# Reshaping a nanobody against a Bacillota nucleoside deaminase

The starting design was a 117-residue nanobody (VHH) modelled against a helical stretch and neighbouring loops of a nucleoside deaminase from Bacillota.

Target: MDQDTKYMDLAYQEALKCLDKDEVPVGAIIVKDNQVIAWGHNLRETTNLATAHAEIIAINMACDKLNSWYLDECTLYVTLEPCVMCSGAIINSRIKRVVFGHLKIDG

Starting nanobody: QVQLVESGGGLVQAGDSLRLSCAASGRTFSIEVMGWFRQAPGKERERVASIFLDVEVTDYADSVKGRFTISRDNAKRTLYLQMNTLKPEDTAVYYCAAMADGRSLYWGQGTQVTVSS

Here is the predicted structure of the unmutated complex.
Amino acid sequence: MDQDTKYMDLAYQEALKCLDKDEVPVGAIIVKDNQVIAWGHNLRETTNLATAHAEIIAINMACDKLNSWYLDECTLYVTLEPCVMCSGAIINSRIKRVVFGHLKIDG
Amino acid sequence: QVQLVESGGGLVQAGDSLRLSCAASGRTFSIEVMGWFRQAPGKERERVASIFLDVEVTDYADSVKGRFTISRDNAKRTLYLQMNTLKPEDTAVYYCAAMADGRSLYWGQGTQVTVSS
């Protein structure tokens, strides 16, 4: 199994935790040096915070763990294509690469 | 728009196995995630197992890891929960759930599983 498939599987596993709280199942993993350093899943309904998306939660966790806003050696794995807000956060944090999955909304 | 019907529940002895089925019907073209939940009397509903259908990624509650297996028959549009080595604490109403058409979970009516010692 290649590394991207392995980490995307972990992002999907994180997303499945959303079902505990009736959240849309979006999950995110951030990887540096072949190690998962951060994760997050959608918590918007649970927290009533419009910005509590999987990507934002994972980015903030990674910044805290690295004590830096610079994530330029990190790859973000996320189960859904990032929205405009999350894309901006990705750019601002200098994330090197983003790998995303797809949830079907309409056929 | 999505209808879920569970079956396969019943009364069994500790140590027995049981397989639950969940048939999905209606407009199910956009179902990406399905799962099994359970609720014992006086307790909150908890997720037991879940699956992303297209990629077949699964996740399990710690209390059932190694004993329960979620699987799917795409041709029959049926979700399964194989429950092995059942314990009295597994006694609950088991619900099938599916995420479809955006944000909402669709729920079945539930099937009772009772495990006696």

Numbering runs sequentially along each chain, without an antibody scheme. The binder's CDR2 lay along the helix, from target D9 to L16, while its framework R47 formed a salt bridge with target D20. CDR1 and CDR3 reached the loops, meeting target V24, P25 and L103.

All structures and outcomes here came from computer prediction, with nothing measured in an assay. Each mutant was built on the best design so far, the incumbent, and compared with it. Changes always refer to binder residues.

## Contacts of CDR2 and CDR3

The first mutant was S50M/R103K. In CDR2, S50 grazed target L16 and L19; in CDR3, R103 lay against target V24 and paired with E45, close to the like-charged R44. Predicted affinity was lower, and the starting design stayed. No reliable complex emerged. Methionine may have crowded the helix, or lysine may have replaced arginine's broad charged group poorly.

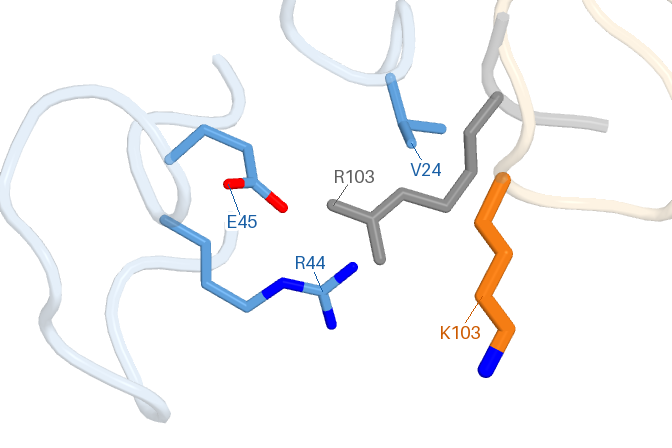
R103K near target V24, R44 and E45, with the old side chain gray, the new one orange and target residues blue. These views use one predicted model apiece and draw its polar contacts as dashes; some don't hold up in repeat predictions, and the text doesn't count them.

D59F/L105F introduced aromatic rings at CDR2's D59, which touched target L16, and CDR3's L105, which brushed target L19 and D22. This lowered predicted affinity. The binder's placement became uncertain, perhaps because one ring or both were too bulky.

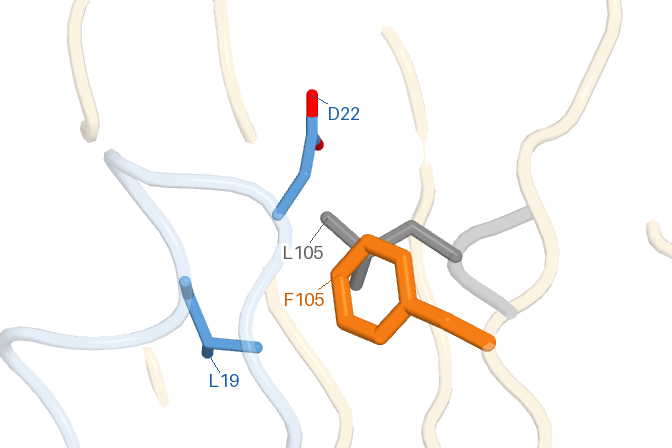
L105F beside target L19 and D22.

V57P/M99A altered CDR2's V57, which rested on target D9, Y12 and Q13, and CDR3's M99, which covered target P25. Predicted affinity fell, and the model found no convincing arrangement. Proline could have distorted the CDR2 backbone, while alanine offered much less nonpolar surface than methionine.

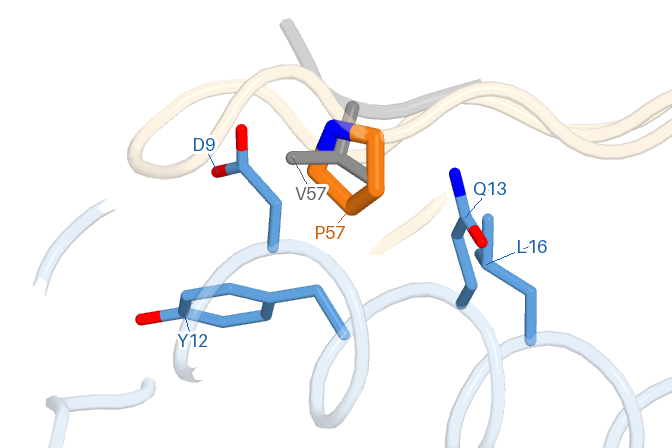
V57P, overlaid on the earlier pose, with target D9, Y12, Q13 and L16.

## The patch around target Y12 and P25

Next came F52W/G102L. CDR2's F52 sat among target Y12, A15, L16, P25 and L103, whereas CDR3's G102 had no steady contact. Predicted affinity was much higher, and this mutant became the incumbent.

W52 kept most of the old contacts and hydrogen-bonded to the backbone of target Y12, which phenylalanine's ring cannot do. L102 reached target P25 and L80. Elsewhere, binder T58 gained a backbone hydrogen bond to target Q13, which binder D59 now also touched, while binder E32 left target L103 and binder R103 left target V24. Fuller burial of the nonpolar patch and the added hydrogen bonds probably helped, though the two changes could not be credited separately.

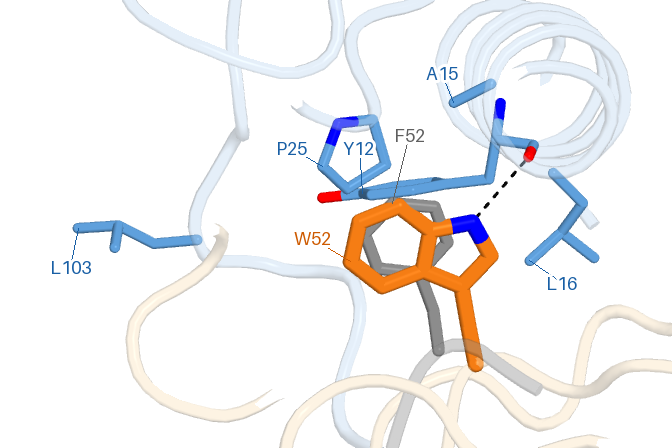
F52W among target Y12, A15, L16, P25 and L103.

In V33I/D101N, the CDR1 valine had been touching target L16 and L19, and the CDR3 aspartate had no regular partner. Predicted affinity rose, so both changes were carried forward. I33 bridged target L16 and P25, and N101 lightly met target D106. The extra carbon may have improved the fit, and losing a negative charge near D106 may have eased repulsion.

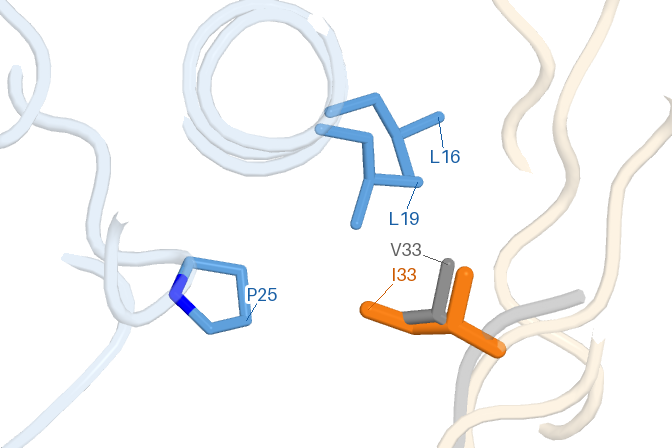
V33I with target L16, L19 and P25.

V55L/L102I modified CDR2's contact with target Y12 and CDR3's contact with target P25, respectively. The mutant had lower predicted affinity and was set aside. L55 still met Y12, and I102 touched target V24, P25 and I105, but binder R47 lost target L19. Broader contact at one position did not ensure a gain; the altered branching may have shifted the fit.

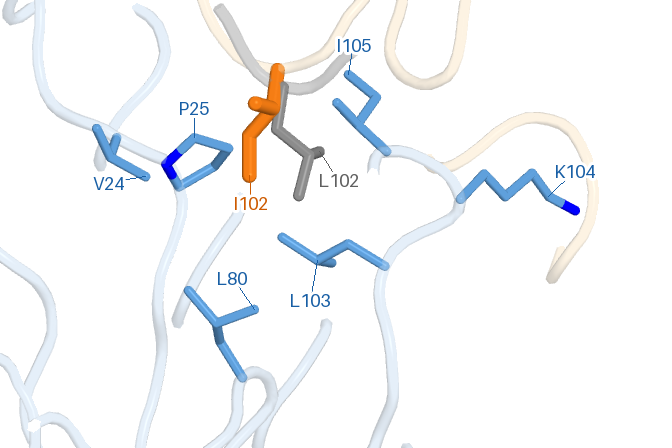
L102I near target V24, P25, L80, L103 and I105.

## The helix face and its neighbours

S50E/N101F replaced the serine skimming target L16 and L19 and the asparagine at the edge of target D106. Predicted affinity dropped sharply, with no dependable pose. A carboxylate would be costly to bury against leucines, and phenylalanine may have suited the acidic D106 poorly.

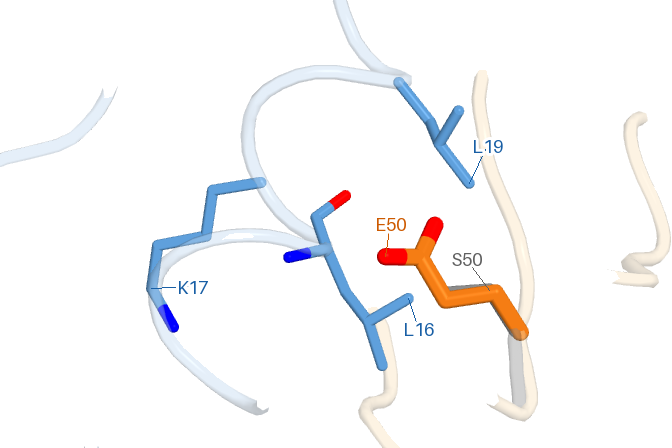
S50E, overlaid on the earlier pose, beside target L16, K17 and L19.

V55I/N101R changed the valine against target Y12 and, again, the asparagine near target D106. The result was a much lower predicted affinity. Arginine might have paired with D106, but the complex could not be placed with confidence, leaving the cause unexplained.

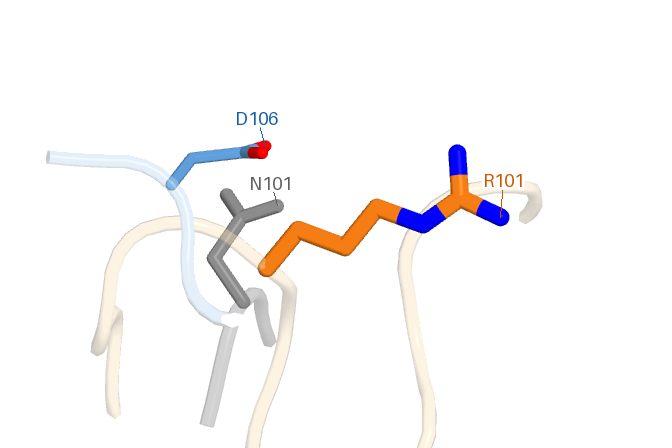
N101R, overlaid on the earlier pose, near target D106.

S50T/D59N made two conservative substitutions. S50 lay just within reach of target L16 and L19, and D59 by now touched target Q13 and L16 and formed a salt bridge with K17. Predicted affinity was far lower, and no trustworthy structure resulted. Asparagine lacked the charge for that bridge, and even threonine's added methyl may have been hard to accommodate.

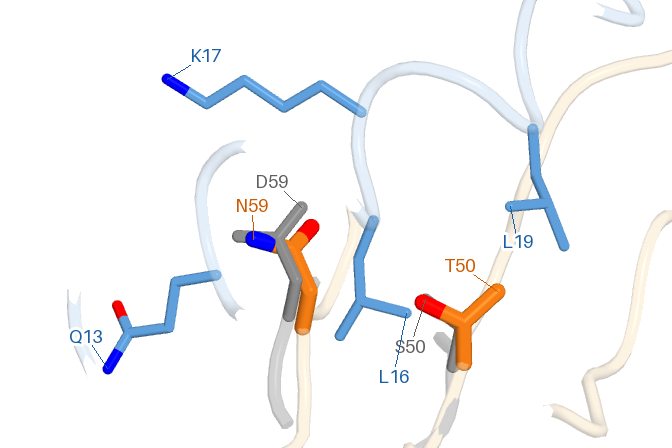
D59N and S50T facing target Q13, L16, K17 and L19.

T58N/D59M involved adjacent CDR2 residues: T58, with its backbone hydrogen bond to target Q13, and D59, the partner of target K17. Predicted affinity fell steeply, and the docking was unresolved. Since asparagine retains the same backbone groups, losing the charge at 59 seemed the simpler explanation, though it was not isolated.

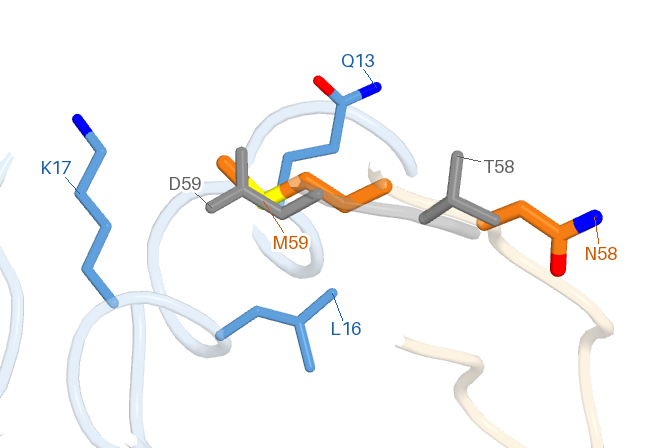
D59M and T58N by target Q13, L16 and K17.

F29D/W52F combined a change at CDR1's F29, which had no steady target contact, with reversal of the tryptophan hydrogen-bonded to target Y12. Predicted affinity came out lower. F52 lost that bond and the contact with target P25. Binder L102 picked up target K104, but binder R47 lost target L19 and the D59 bridge to target K17 disappeared. The smaller ring plausibly anchored CDR2 less well, although F29D might also have disturbed CDR1.

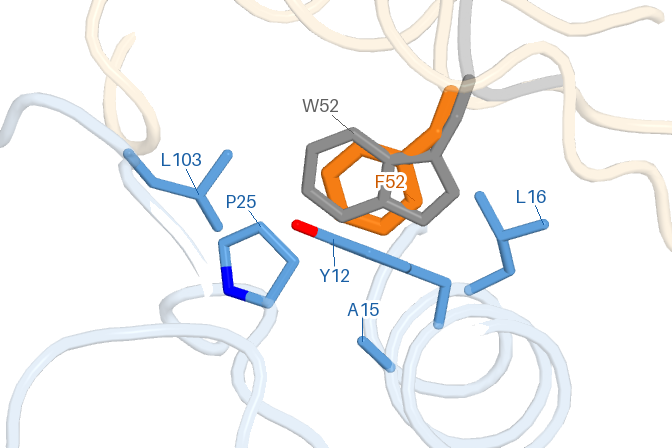
W52F amid target Y12, A15, L16, P25 and L103.

I33V/D59V put valine in place of both the isoleucine spanning target L16 and P25 and the aspartate paired with target K17. Predicted affinity was much lower, with no credible pose. Valine at 33 had supported a complex in earlier designs, so suspicion fell mainly on position 59.

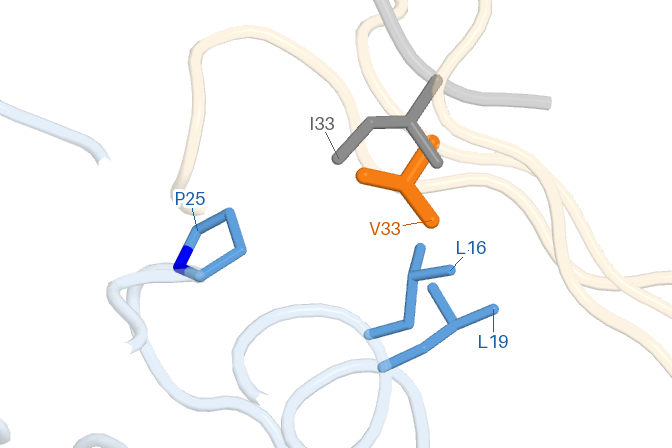
I33V near target L16, L19 and P25.

W52F/V55I changed two residues touching target Y12, the tryptophan also bonding to its backbone. Once more, predicted affinity decreased. I55 stayed against Y12 and binder L102 gained target L103, but F52 again lacked the hydrogen bond and the P25 contact, and binder R47 lost target L19. Similar losses alongside different partner changes strengthened the case for tryptophan.

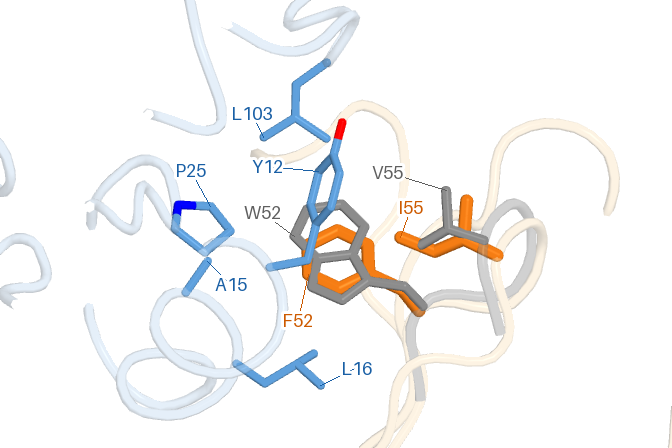
W52F and V55I with target Y12, A15, L16, P25 and L103.

## The target loops and the helix beside them

S50I/L102Y enlarged the serine near target L16 and L19 and the leucine resting on target P25. A large fall in predicted affinity followed, and the binder had no well-defined position. Both new side chains could make nonpolar contacts, so shape or size was the likelier problem.

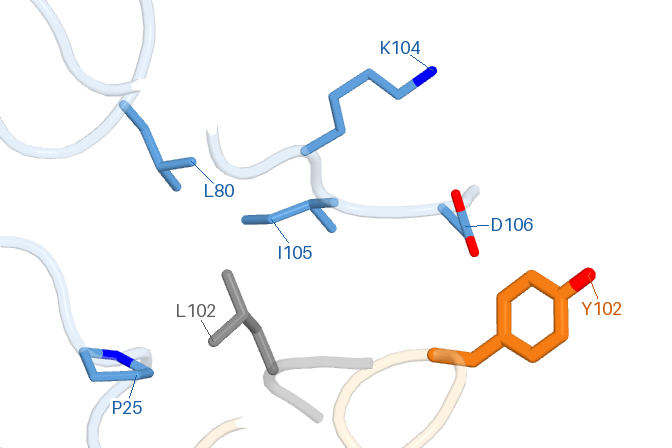
L102Y, overlaid on the earlier pose, near target P25, L80, K104, I105 and D106.

D59P/R103N replaced the partner of target K17 and a CDR3 arginine that by then only grazed target D106 and G107. Predicted affinity was far lower, without a reliable model of the complex. Proline removed a charge and constrained the backbone next to T58, while asparagine gave up any electrostatic attraction to D106; either could have contributed.

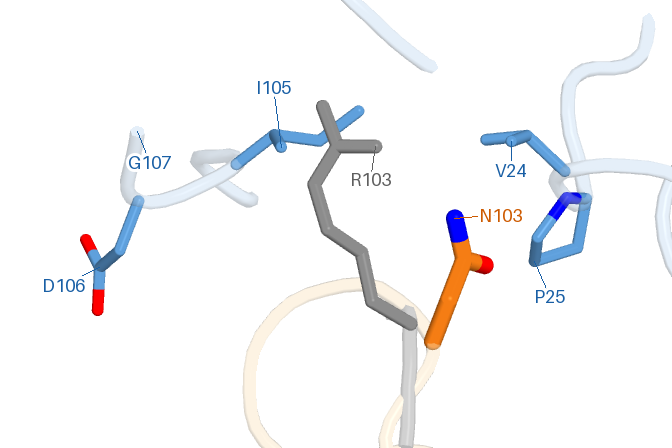
R103N, overlaid on the earlier pose, near target V24, P25, I105, D106 and G107.

N101G/L102F altered neighbouring CDR3 residues, one brushing target D106 and the other lying on target P25. Predicted affinity dropped a long way. G101 had no steady contact, while F102 touched target P25, L103 and I105. These contacts did not explain so large a loss, though glycine may have loosened the loop or the ring may have fitted awkwardly.

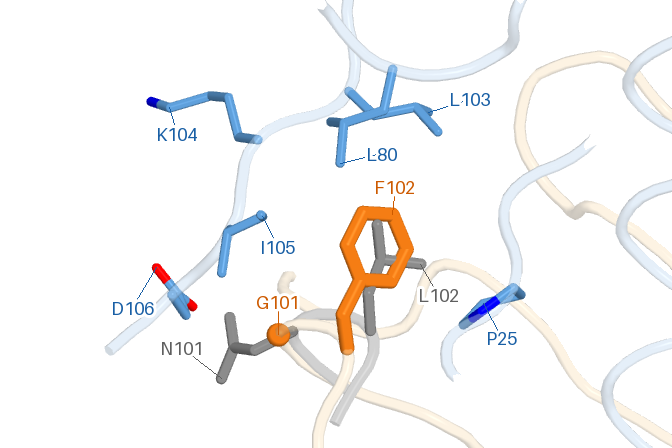
L102F and N101G beside target P25, L80, L103, I105 and D106.

S50D/D59E placed an acid where serine skirted target L16 and L19, and lengthened the acid paired with target K17. Predicted affinity was again much lower, and the pose was uncertain. Keeping the charge at 59 did not suffice: glutamate may have been too long, or D50 may have been unfavorable beside the leucines.

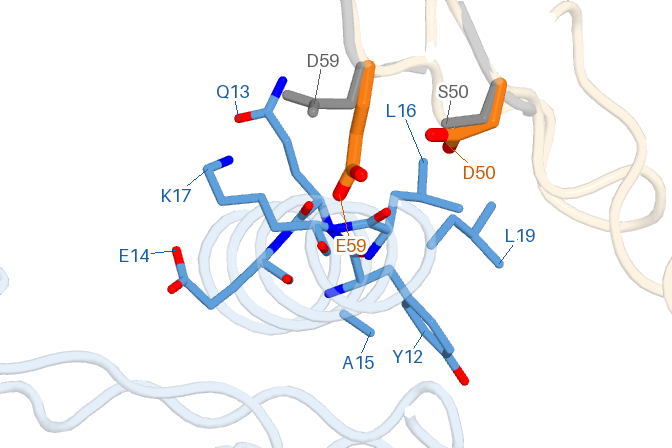
D59E and S50D, overlaid on the earlier pose, along target Y12 to K17 and L19.

## The rim of the interface

V55I/L105K changed the valine against target Y12 and a CDR3 leucine that no longer had a steady contact. Predicted affinity was higher, making this mutant the incumbent. K105 formed a salt bridge with target D22, I55 remained on Y12, and binder L102 gained target L103. The new charge pair was the likeliest cause. V55I had also appeared in two unsuccessful mutants, so its own effect remained unclear.

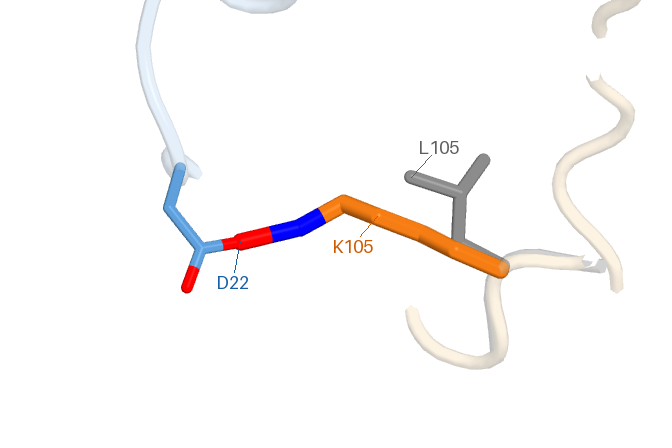
L105K with target D22.

E56G/S104T involved a CDR2 glutamate and a CDR3 serine, neither in regular contact with the target. Predicted affinity increased, and both changes were kept. Neither new residue made a steady contact, and binder S50 lost its touch on target L16. The contacts did not account for the gain; an effect on loop shape or overall charge was possible.

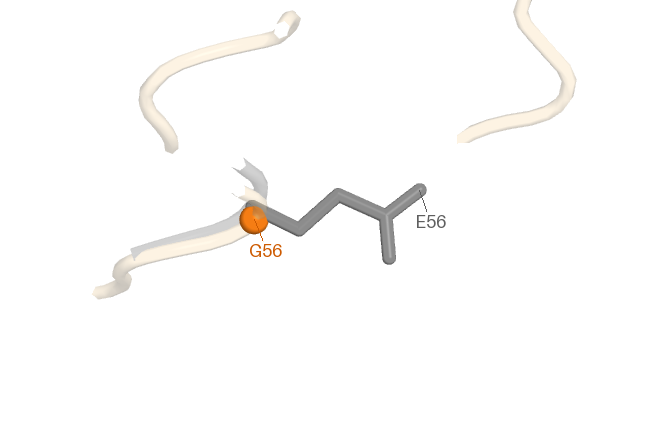
E56G, with no target residue close enough to be drawn.

## The final complex

The best design overall carried V33I/F52W/V55I/E56G/D101N/G102L/S104T/L105K. Its interface was confidently modelled, and its predicted affinity was much higher than that of the start.

Final nanobody: QVQLVESGGGLVQAGDSLRLSCAASGRTFSIEIMGWFRQAPGKERERVASIWLDIGVTDYADSVKGRFTISRDNAKRTLYLQMNTLKPEDTAVYYCAAMANLRTKYWGQGTQVTVSS

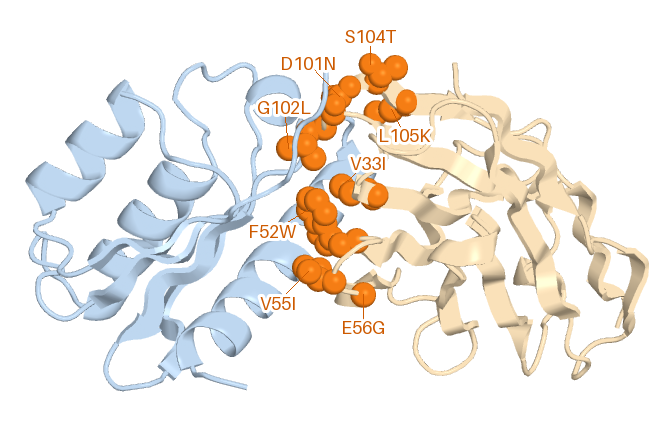
The whole final complex, target pale blue and binder pale orange, with side chains that differ from the start as orange spheres.

## What this target wants from a binder

The predictions favored a nonpolar centre over target Y12, L16, L19 and P25. Tryptophan at binder position 52 had the best support, combining a broad ring with a hydrogen bond to the target Y12 backbone. Around it, the favored design used aliphatic side chains: I55 and V57 on the helix, I33 and M99 reaching target P25, and L102 against target P25, L80 and L103.

At the edges, the predictions favored complementary charges, with binder R47 opposite target D20, D59 opposite K17 and K105 opposite D22. The backbone of binder T58 bonded to target Q13, and a neutral asparagine at 101 accompanied a gain.

Every mutant that replaced binder S50 with something larger, or D59 with anything else tried, had lower predicted affinity. So did those that exchanged L102 for isoleucine or an aromatic, altered N101, or put proline in CDR2. Because changes always came in pairs, these patterns identified what to avoid without proving any single change responsible.